# Side-chain swaps in a minibinder against a RimI-like acetylase

The surface covered by the binder lay on a ribosomal protein S18 acetylase RimI-like enzyme from Actinomycetes. It combined a helical stretch bearing acidic side chains, a loop with valine and tyrosine, and a longer loop containing tryptophan, isoleucine and prolines. The binder was a 64-residue minibinder with three helices.

Target sequence: MTVEIRPAVPAEYDAVGELTVEAYSHDGFVRGEYAMTLRAAADRAAKAELWVAADASGLLGTVTYCPVGSVYREIGRDDEGEFRMLGVAGRARGLGIGTALTEHCISRTRELGQRRIVMSSAVYMTTAHRIYERLGFVRLPERDWSPIPGVDLYAFALDL

Starting binder: QRYEELADLFGELAREDLDLYHEFREKLREARDASPAAYEEAVREVEEEYREYLREREREGEQQ

Co-folded model of the target and the binder:
């Protein structure tokens, strides 16, 4: 089966929201604020770029690419790409979907002519950190931050 | 504690008014980039604005 990476369509927004919340809940850290933001796929599609990975069986994963000017940007500077809210459906884990979506975000950043891509990830998500490192991301400690007290995020960057 | 109060506040706000939620988060991010002292002040300002928002909602309900 061929996996397609493409923009989500409006009929998919509710399913994308639920997939995202479920993916992050499986990793064990979802708070009310964050859960609402993760569920708000229509808002992300309107104010950012909502991408999905899909095949004949349905949605396999999602990521939000955050262009310059988007309210969804957290740490990116005007010359950098940024992505957030990468989620993989439970039935699709181990199939390289997270890697494919991340590589799509890298390609998107190149298409926009930007010199690097950044993202921030919770400090406890060590498996995800290893995946980003394998793709060539390196730590960017000066951009580490806490969106609320008690929640700490590590920043990563990949020069293009 | 304070962490839990902020998380609940933003959760409620995101549920009720996502645009206002984004506006508050933008203020906090700008303050973060300026200084720790600016961040602490922005948190206090956002909390007060949210309480004012709630007072306005309560008055509208009392007109019924």
């Amino acid at each position: 089966m061929t996996v397609e990476i493409r923009p989500a369509v409006p009929a998919e927004y509710d399913a994308v929201g639920e997939l995202t919340v479920e993916a992050y809940s499986h990793d064990g850290f979802v708070r009310g604020e964050y859960a609402m933001t993760l569920r708000a796929a229509a808002d992300r599609a309107a104010k950012a770029e909502l991408w999905v990975a899909a095949d004949a069986s349905g949605l396999l994963g999602t990521v939000t690419y955050c262009p310059v000017g988007s309210v969804y940007r957290e740490i990116g500077r005007d010359d950098e790409g940024e992505f957030r809210m990468l989620g993989v459906a439970g039935r699709a884990r181990g199939l390289g979907i997270g890697t494919a979506l991340t590589e799509h975000c890298i390609s998107r950043t190149r298409e926009l002519g930007q010199r690097r891509i950044v993202m921030s990830s919770a400090v406890y998500m060590t498996t995800a950190h290893r995946i980003y490192e394998r793709l060539g991301f390196v730590r960017l400690p000066e951009r580490d931050w806490s969106p609320i007290p008690g929640v700490d995020l590590y920043a990563f960057a990949l020069d293009l | 504690q304070r962490y839990e109060e902020l998380a609940d506040l933003f959760g409620e706000l995101a549920r009720e008014d996502l645009d206002l939620y984004h506006e508050f988060r933008e203020k906090l991010r700008e303050a973060r980039d300026a200084s720790p002292a600016a961040y602490e002040e922005a948190v206090r300002e956002v909390e007060e604005e949210y309480r004012e928002y709630l007072r306005e909602r309560e008055r509208e309900g009392e007109q019924q």

All structures and binding effects here were computed with a model, and none was measured. In each round, a script made swaps in the template, meaning the best binder up to that point, and the variant was compared with it.

## Round 1: L18Y and R29F

Both swaps were in the binder's second helix. L18 had rested against the target's D43, while R29 had hydrogen-bonded to the backbone of target V71 and R73 and leaned on E74.

The bottom line was much poorer predicted binding, and the template was kept. The variant could not be placed reliably on the target. Phenylalanine cannot replace arginine's hydrogen bonds, and tyrosine may have been too bulky at position 18, but the two effects could not be separated.

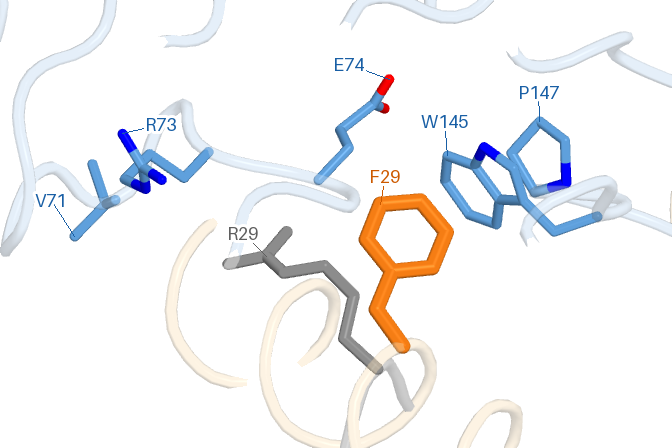
R29F overlaid on the template's pose near target V71, R73, E74 and W145, with the old side chain gray, the new one orange and target residues blue. Each close-up shows one of several predicted models, with close polar atoms joined by dashes; a bond that most other predictions lack is treated as absent in the text.

## Round 2: Y21F and Y39F

Y21, in the binder's second helix, had lain against target E33 and hydrogen-bonded to it. Y39, in the third helix, had only grazed target S146 and P147.

The predicted interaction with the target suffered, and neither swap was adopted. No dependable pose emerged. Each swap removed only a hydroxyl, so losing the bond to E33 was a plausible cause, though Y39F may have contributed.

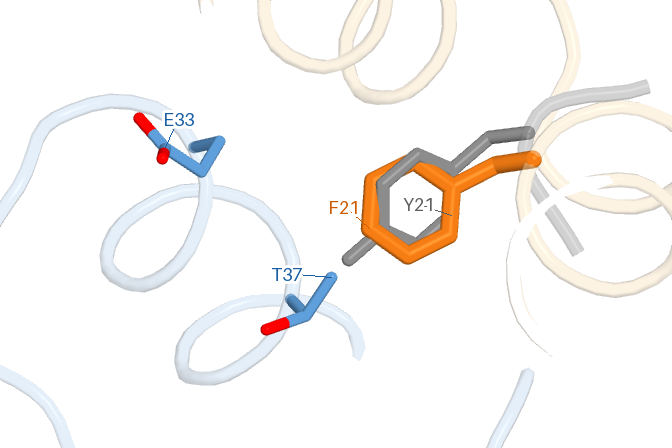
Y21F beside target E33 and T37.

## Round 3: L18I and R32Y

Binder L18 had sat against target D43. R32, farther along the second helix, had touched target W145 and hydrogen-bonded to the backbone of E74.

In this variant, the modelled bond with the target was stronger, and it became the template. I18 kept the D43 contact, and Y32 lay against W145 and S146. Binder R25 gained a salt bridge to target E74 and binder A7 a backbone hydrogen bond to target E33, while some other contacts lapsed. An aromatic ring probably suited the tryptophan surface, but neither swap was tested alone.

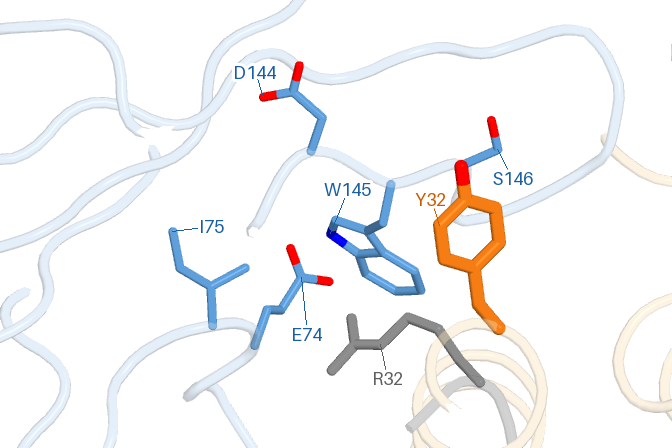
R32Y near target E74, W145 and S146.

## Round 4: I18P

Binder I18, near the start of the second helix, had been in contact with target D43.

The predicted outcome was essentially no change in affinity, so the template retained isoleucine. P18 still touched D43, while the binder's first helix traded contacts with target E33 and M36 for Y34 and T37. Proline is often tolerated in a helix's first turn, and its compact nonpolar ring apparently served about as well.

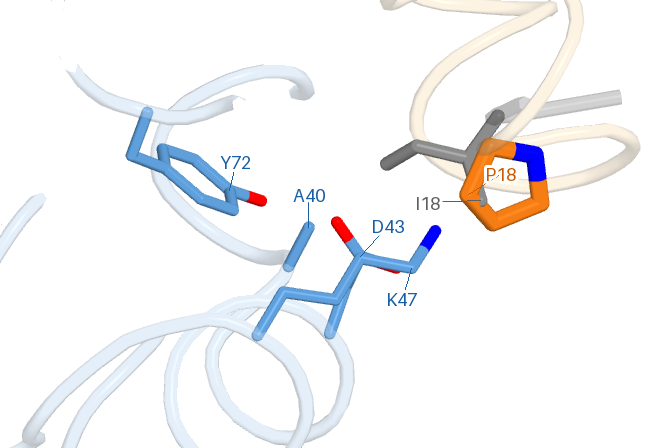
I18P among target A40, D43, K47 and Y72.

## Round 5: G11H and H22Y

G11, in the binder's first helix, had brushed target G32, E33 and M36. H22, in the second, had hydrogen-bonded to target D43 and nestled against V71 and Y72.

As a result of these swaps, much predicted affinity was lost, and both were discarded. The model found no convincing placement. Histidine may have crowded the space left by glycine, or tyrosine may have been too long to preserve the bond to D43.

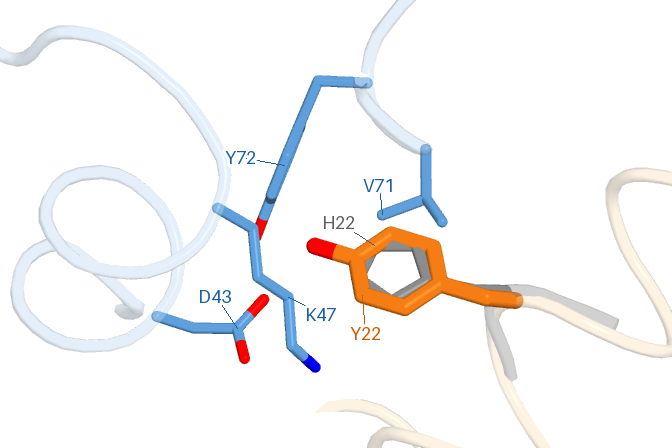
H22Y overlaid on the template's pose near target D43, V71 and Y72.

## Round 6: H22R and R25A

Binder H22 had linked target D43 with V71 and Y72. One turn along, R25 had formed salt bridges with target E33 and E74 and touched P147, close to the like charge of R84.

The net effect was poorer predicted binding, leaving the template in place. The binder adopted a different pose, with R22 hydrogen-bonded to the backbone of target D27 and lying against Y124. A25 only skimmed target Y124, I148 and V151. The shift suggested that one or both original residues had helped set the binder's position.

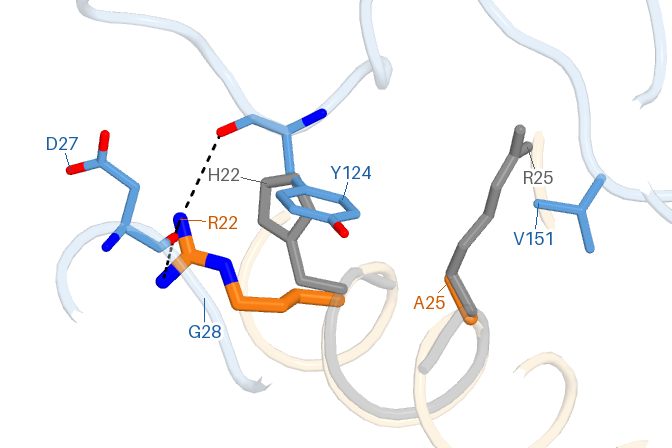
H22R and R25A near target D27, Y124 and V151, with the template laid onto the variant's pose.

## Round 7: L6K

L6, in the binder's first helix, had leaned on target P149.

The computed interaction suffered with lysine, so leucine stayed. The variant's pose was uncertain. A proline ring offers nonpolar surface and nothing to balance a charge, which probably made it a poor neighbour for lysine.

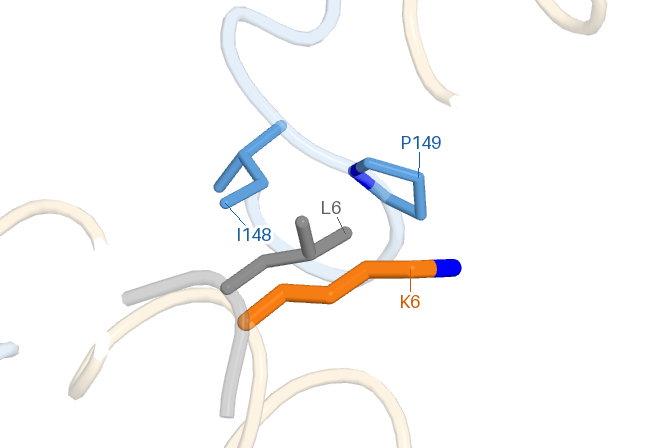
L6K next to target I148 and P149.

## Round 8: R25Y and R29H

These swaps replaced neighbouring arginines on the binder's second helix. R25 had paired with target E33 and E74 and touched P147, and R29 now rested on target W145.

The variant's bond with the target was predicted to be far weaker than the template's, and it was dropped. No trustworthy pose was found. Tyrosine cannot form salt bridges, and histidine is shorter than arginine and mostly neutral, so lost charge and reach were likely causes.

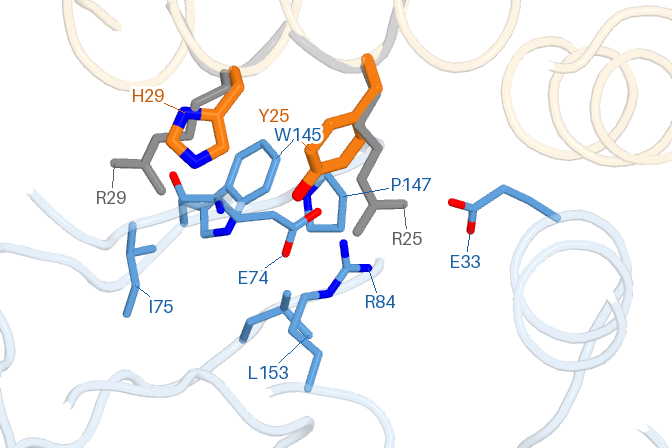
R25Y and R29H overlaid on the template's pose near target E33, E74, R84 and W145.

## Round 9: D19A

D19, early in the binder's second helix, had formed a salt bridge with target K47 while sitting near the similarly charged D43.

The prediction was a loss of affinity, and aspartate was retained. A19 made no lasting contact with the target. The attraction to K47 had apparently outweighed any repulsion from D43.

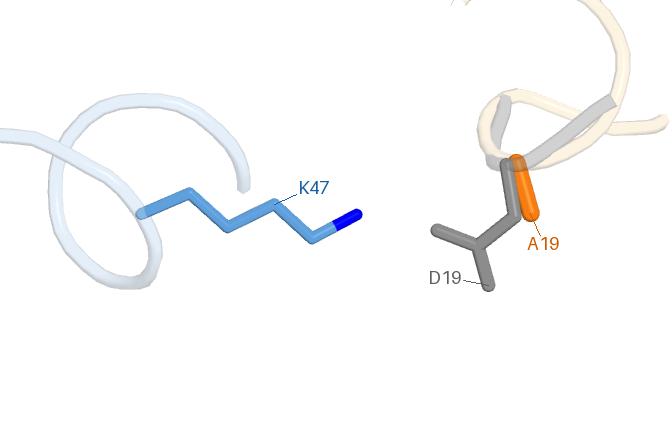
D19A opposite target K47.

## Round 10: I18R

The template's I18 had lain against target D43.

With arginine there, predicted affinity was lost, and the template was unchanged. The model could not settle on a pose. Although arginine might have paired with D43, target K47 was also nearby. The result fitted a preference for compact nonpolar residues here, as leucine, isoleucine and proline had all been accommodated.

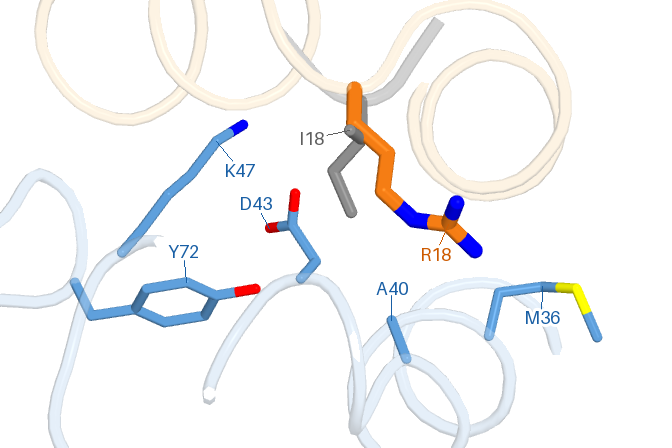
I18R near target A40, D43, K47 and Y72.

## Round 11: R15L

R15, late in the binder's first helix, had rested on target M36.

The verdict was poorer modelled binding, so arginine remained. L15 still touched M36, but binder Y21 lost its hydrogen bond to target E33. That loss may have mattered, although the contacts did not explain how the swap caused it.

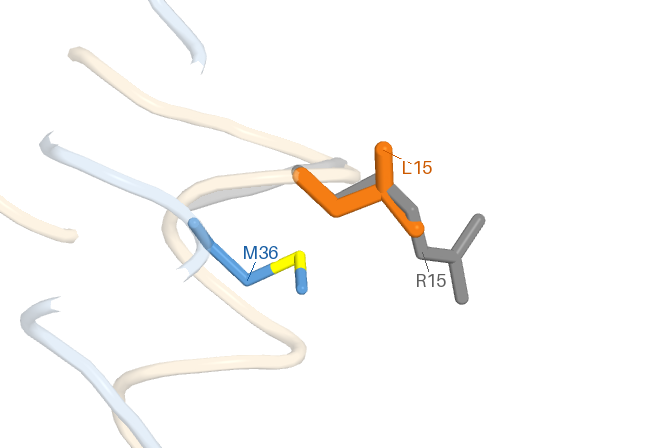
R15L against target M36.

## Round 12: L6E and I18S

Binder L6 had touched target P149 from the first helix, and I18 had touched target D43 from the second.

The predicted interaction suffered badly, and neither swap was carried forward. The variant had no reliable placement. Both swaps made a nonpolar contact polar, so the result agreed with rounds 7 and 10 without showing which cost more.

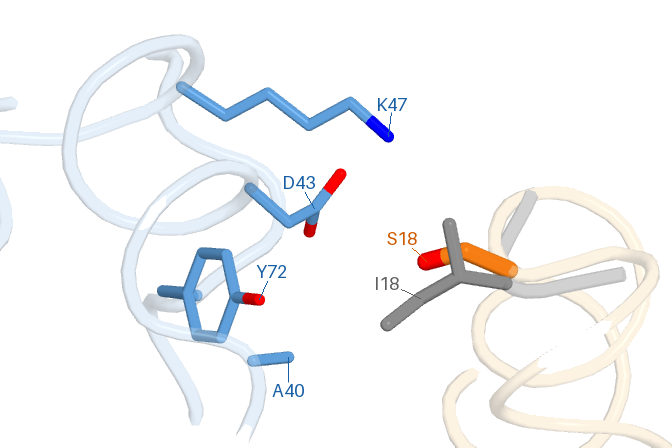
I18S overlaid on the template's pose among target A40, D43, K47 and Y72.

## Round 13: D33W

Binder D33, toward the end of the second helix, had made no consistent contact with the target.

In the D33W variant, the computed bond was stronger, and this became the template. W33 lay against target R143 and W145, with some reshuffling of contacts elsewhere. Its broad ring probably extended the interface, since tryptophan suits both aromatic and arginine neighbours. Removing an acid near target E142 and D144 may also have helped.

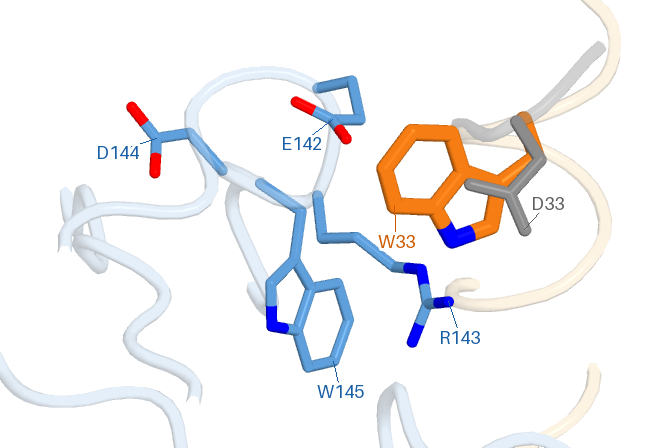
D33W alongside target E142, R143, D144 and W145.

## Round 14: L6V and A7Q

In the binder's first helix, L6 had contacted target I148 and P149, while A7 had only brushed target E33 and I148.

The predicted outcome was a gain of affinity, and both swaps entered the template. V6 kept the P149 contact, and Q7 hydrogen-bonded to the backbone of P149 and lay against V151. Binder R25 moved from target P147 to I148. Glutamine's reach to the loop backbone was a plausible source of the gain, but its share could not be separated from valine's.

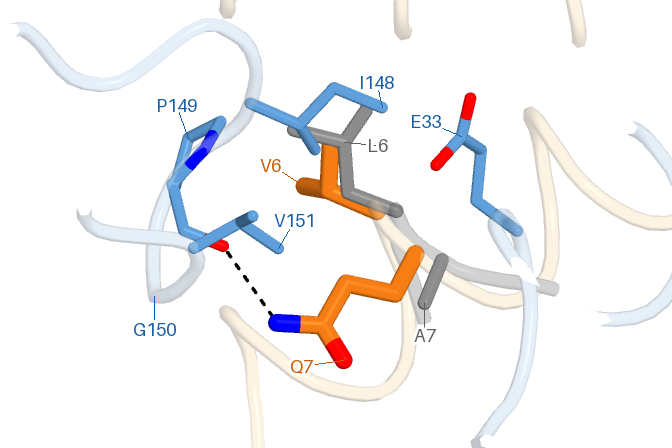
L6V and A7Q near target I148, P149, G150 and V151.

## Round 15: L28I and R29H

In the binder's second helix, L28 had lightly touched target P147, I148 and P149. R29 had lain across target E74 and W145.

These swaps brought a large loss of predicted affinity and were set aside. The pose could not be established. Histidine may have lacked the reach to span E74 and W145, and isoleucine, branched near the backbone, may have disturbed the helix.

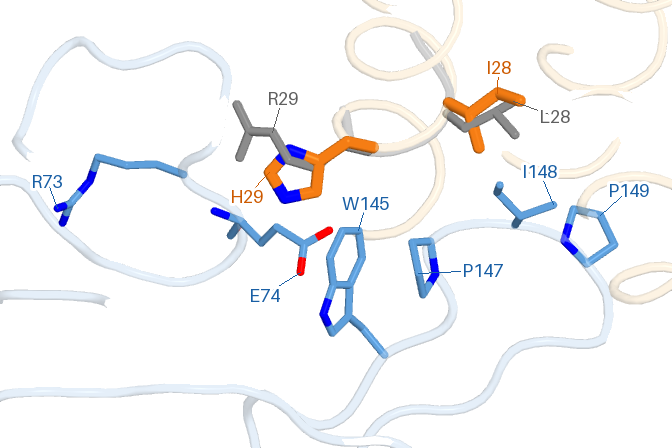
L28I and R29H overlaid on the template's pose near target E74, W145 and P147 to P149.

## Round 16: Y3A and F10Y

In the binder's first helix, Y3 had covered target P149 and G150, and F10 had sat against target E33 and I148.

On balance, predicted binding was poorer, and the template stood. A3 reached only P149, while Y10 kept phenylalanine's partners. Binder Q7 and L28 gained contact with target I148, but binder R25 lost it, and binder A14 left target M36. Reduced cover of the loop or the added hydroxyl could have been responsible.

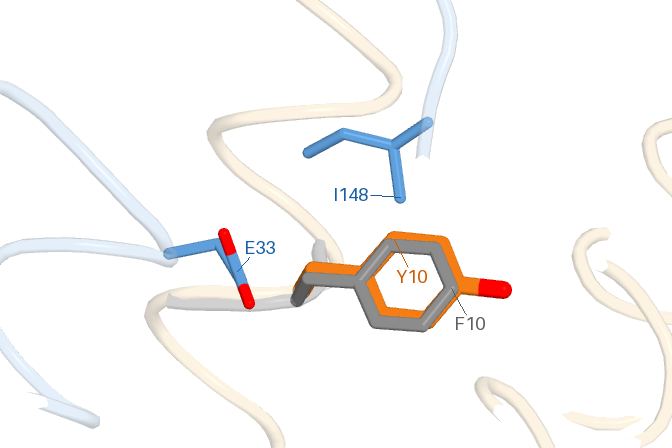
F10Y beside target E33 and I148.

## Round 17: F10Y and L28I

Binder F10 had bridged target E33 and I148, and L28 had skimmed target P147 to P149.

The modelled interaction suffered severely, so the template was kept. Y10 held only I148, and I28 just grazed P147. Binder Q7 picked up target R31 and I148, but binder V6, A14 and R25 lost contact with target P149, M36 and I148, respectively. Both variants containing L28I fared much worse, hinting that leucine mattered despite its light contact, though the swap was never isolated.

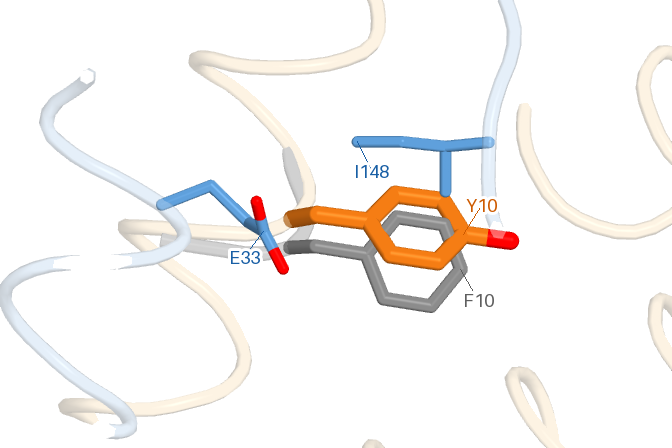
F10Y near target E33 and I148 in the variant that also carried L28I.

## The resulting design

The best design came from round 14 and carried L6V, A7Q, L18I, R32Y and D33W. It was predicted to bind far better than the starting binder, and its interface was modelled with confidence.

Final binder: QRYEEVQDLFGELAREDIDLYHEFREKLREAYWASPAAYEEAVREVEEEYREYLREREREGEQQ

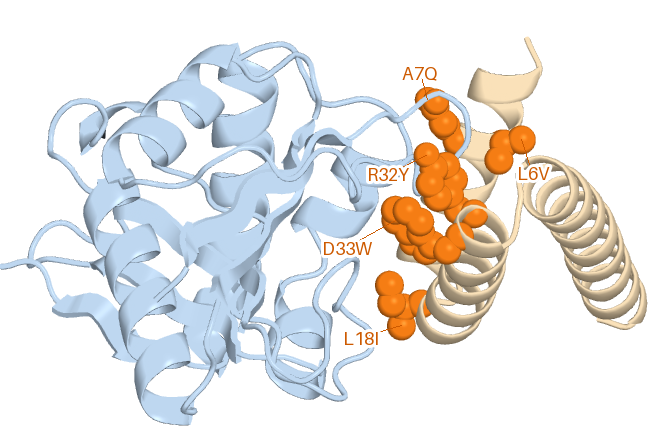
The whole final complex, with the target pale blue, the binder pale orange and side chains that differ from the start as orange spheres.

## What the target wanted from a binder

The predictions favored aromatic cover around target W145, supplied by binder Y32 and W33, with the clearest evidence for W33. Along target I148 to V151, they favored Y3, a nonpolar residue at binder position 6, F10, and a glutamine at 7 that reached the backbone. Binder Y39 and V43 also lay against this loop.

At the polar centre, the favored design had binder Y21 hydrogen-bonded to target E33 and T37, H22 bonded to D43, R25 paired with E33 and E74, and R29 across E74 and W145. Evidence for these four binder residues came from paired swaps. Single swaps supported binder D19 opposite target K47, R15 against target M36, and a compact nonpolar residue at binder position 18.

The predictions argued against charge at binder position 6, arginine at 18, leucine at 15 and removing the acid at 19. Less certainly, they disfavored bulk at 11, alanine at 3, tyrosine or serine at 18, replacing the central polar residues, and even the conservative swaps F10Y and L28I.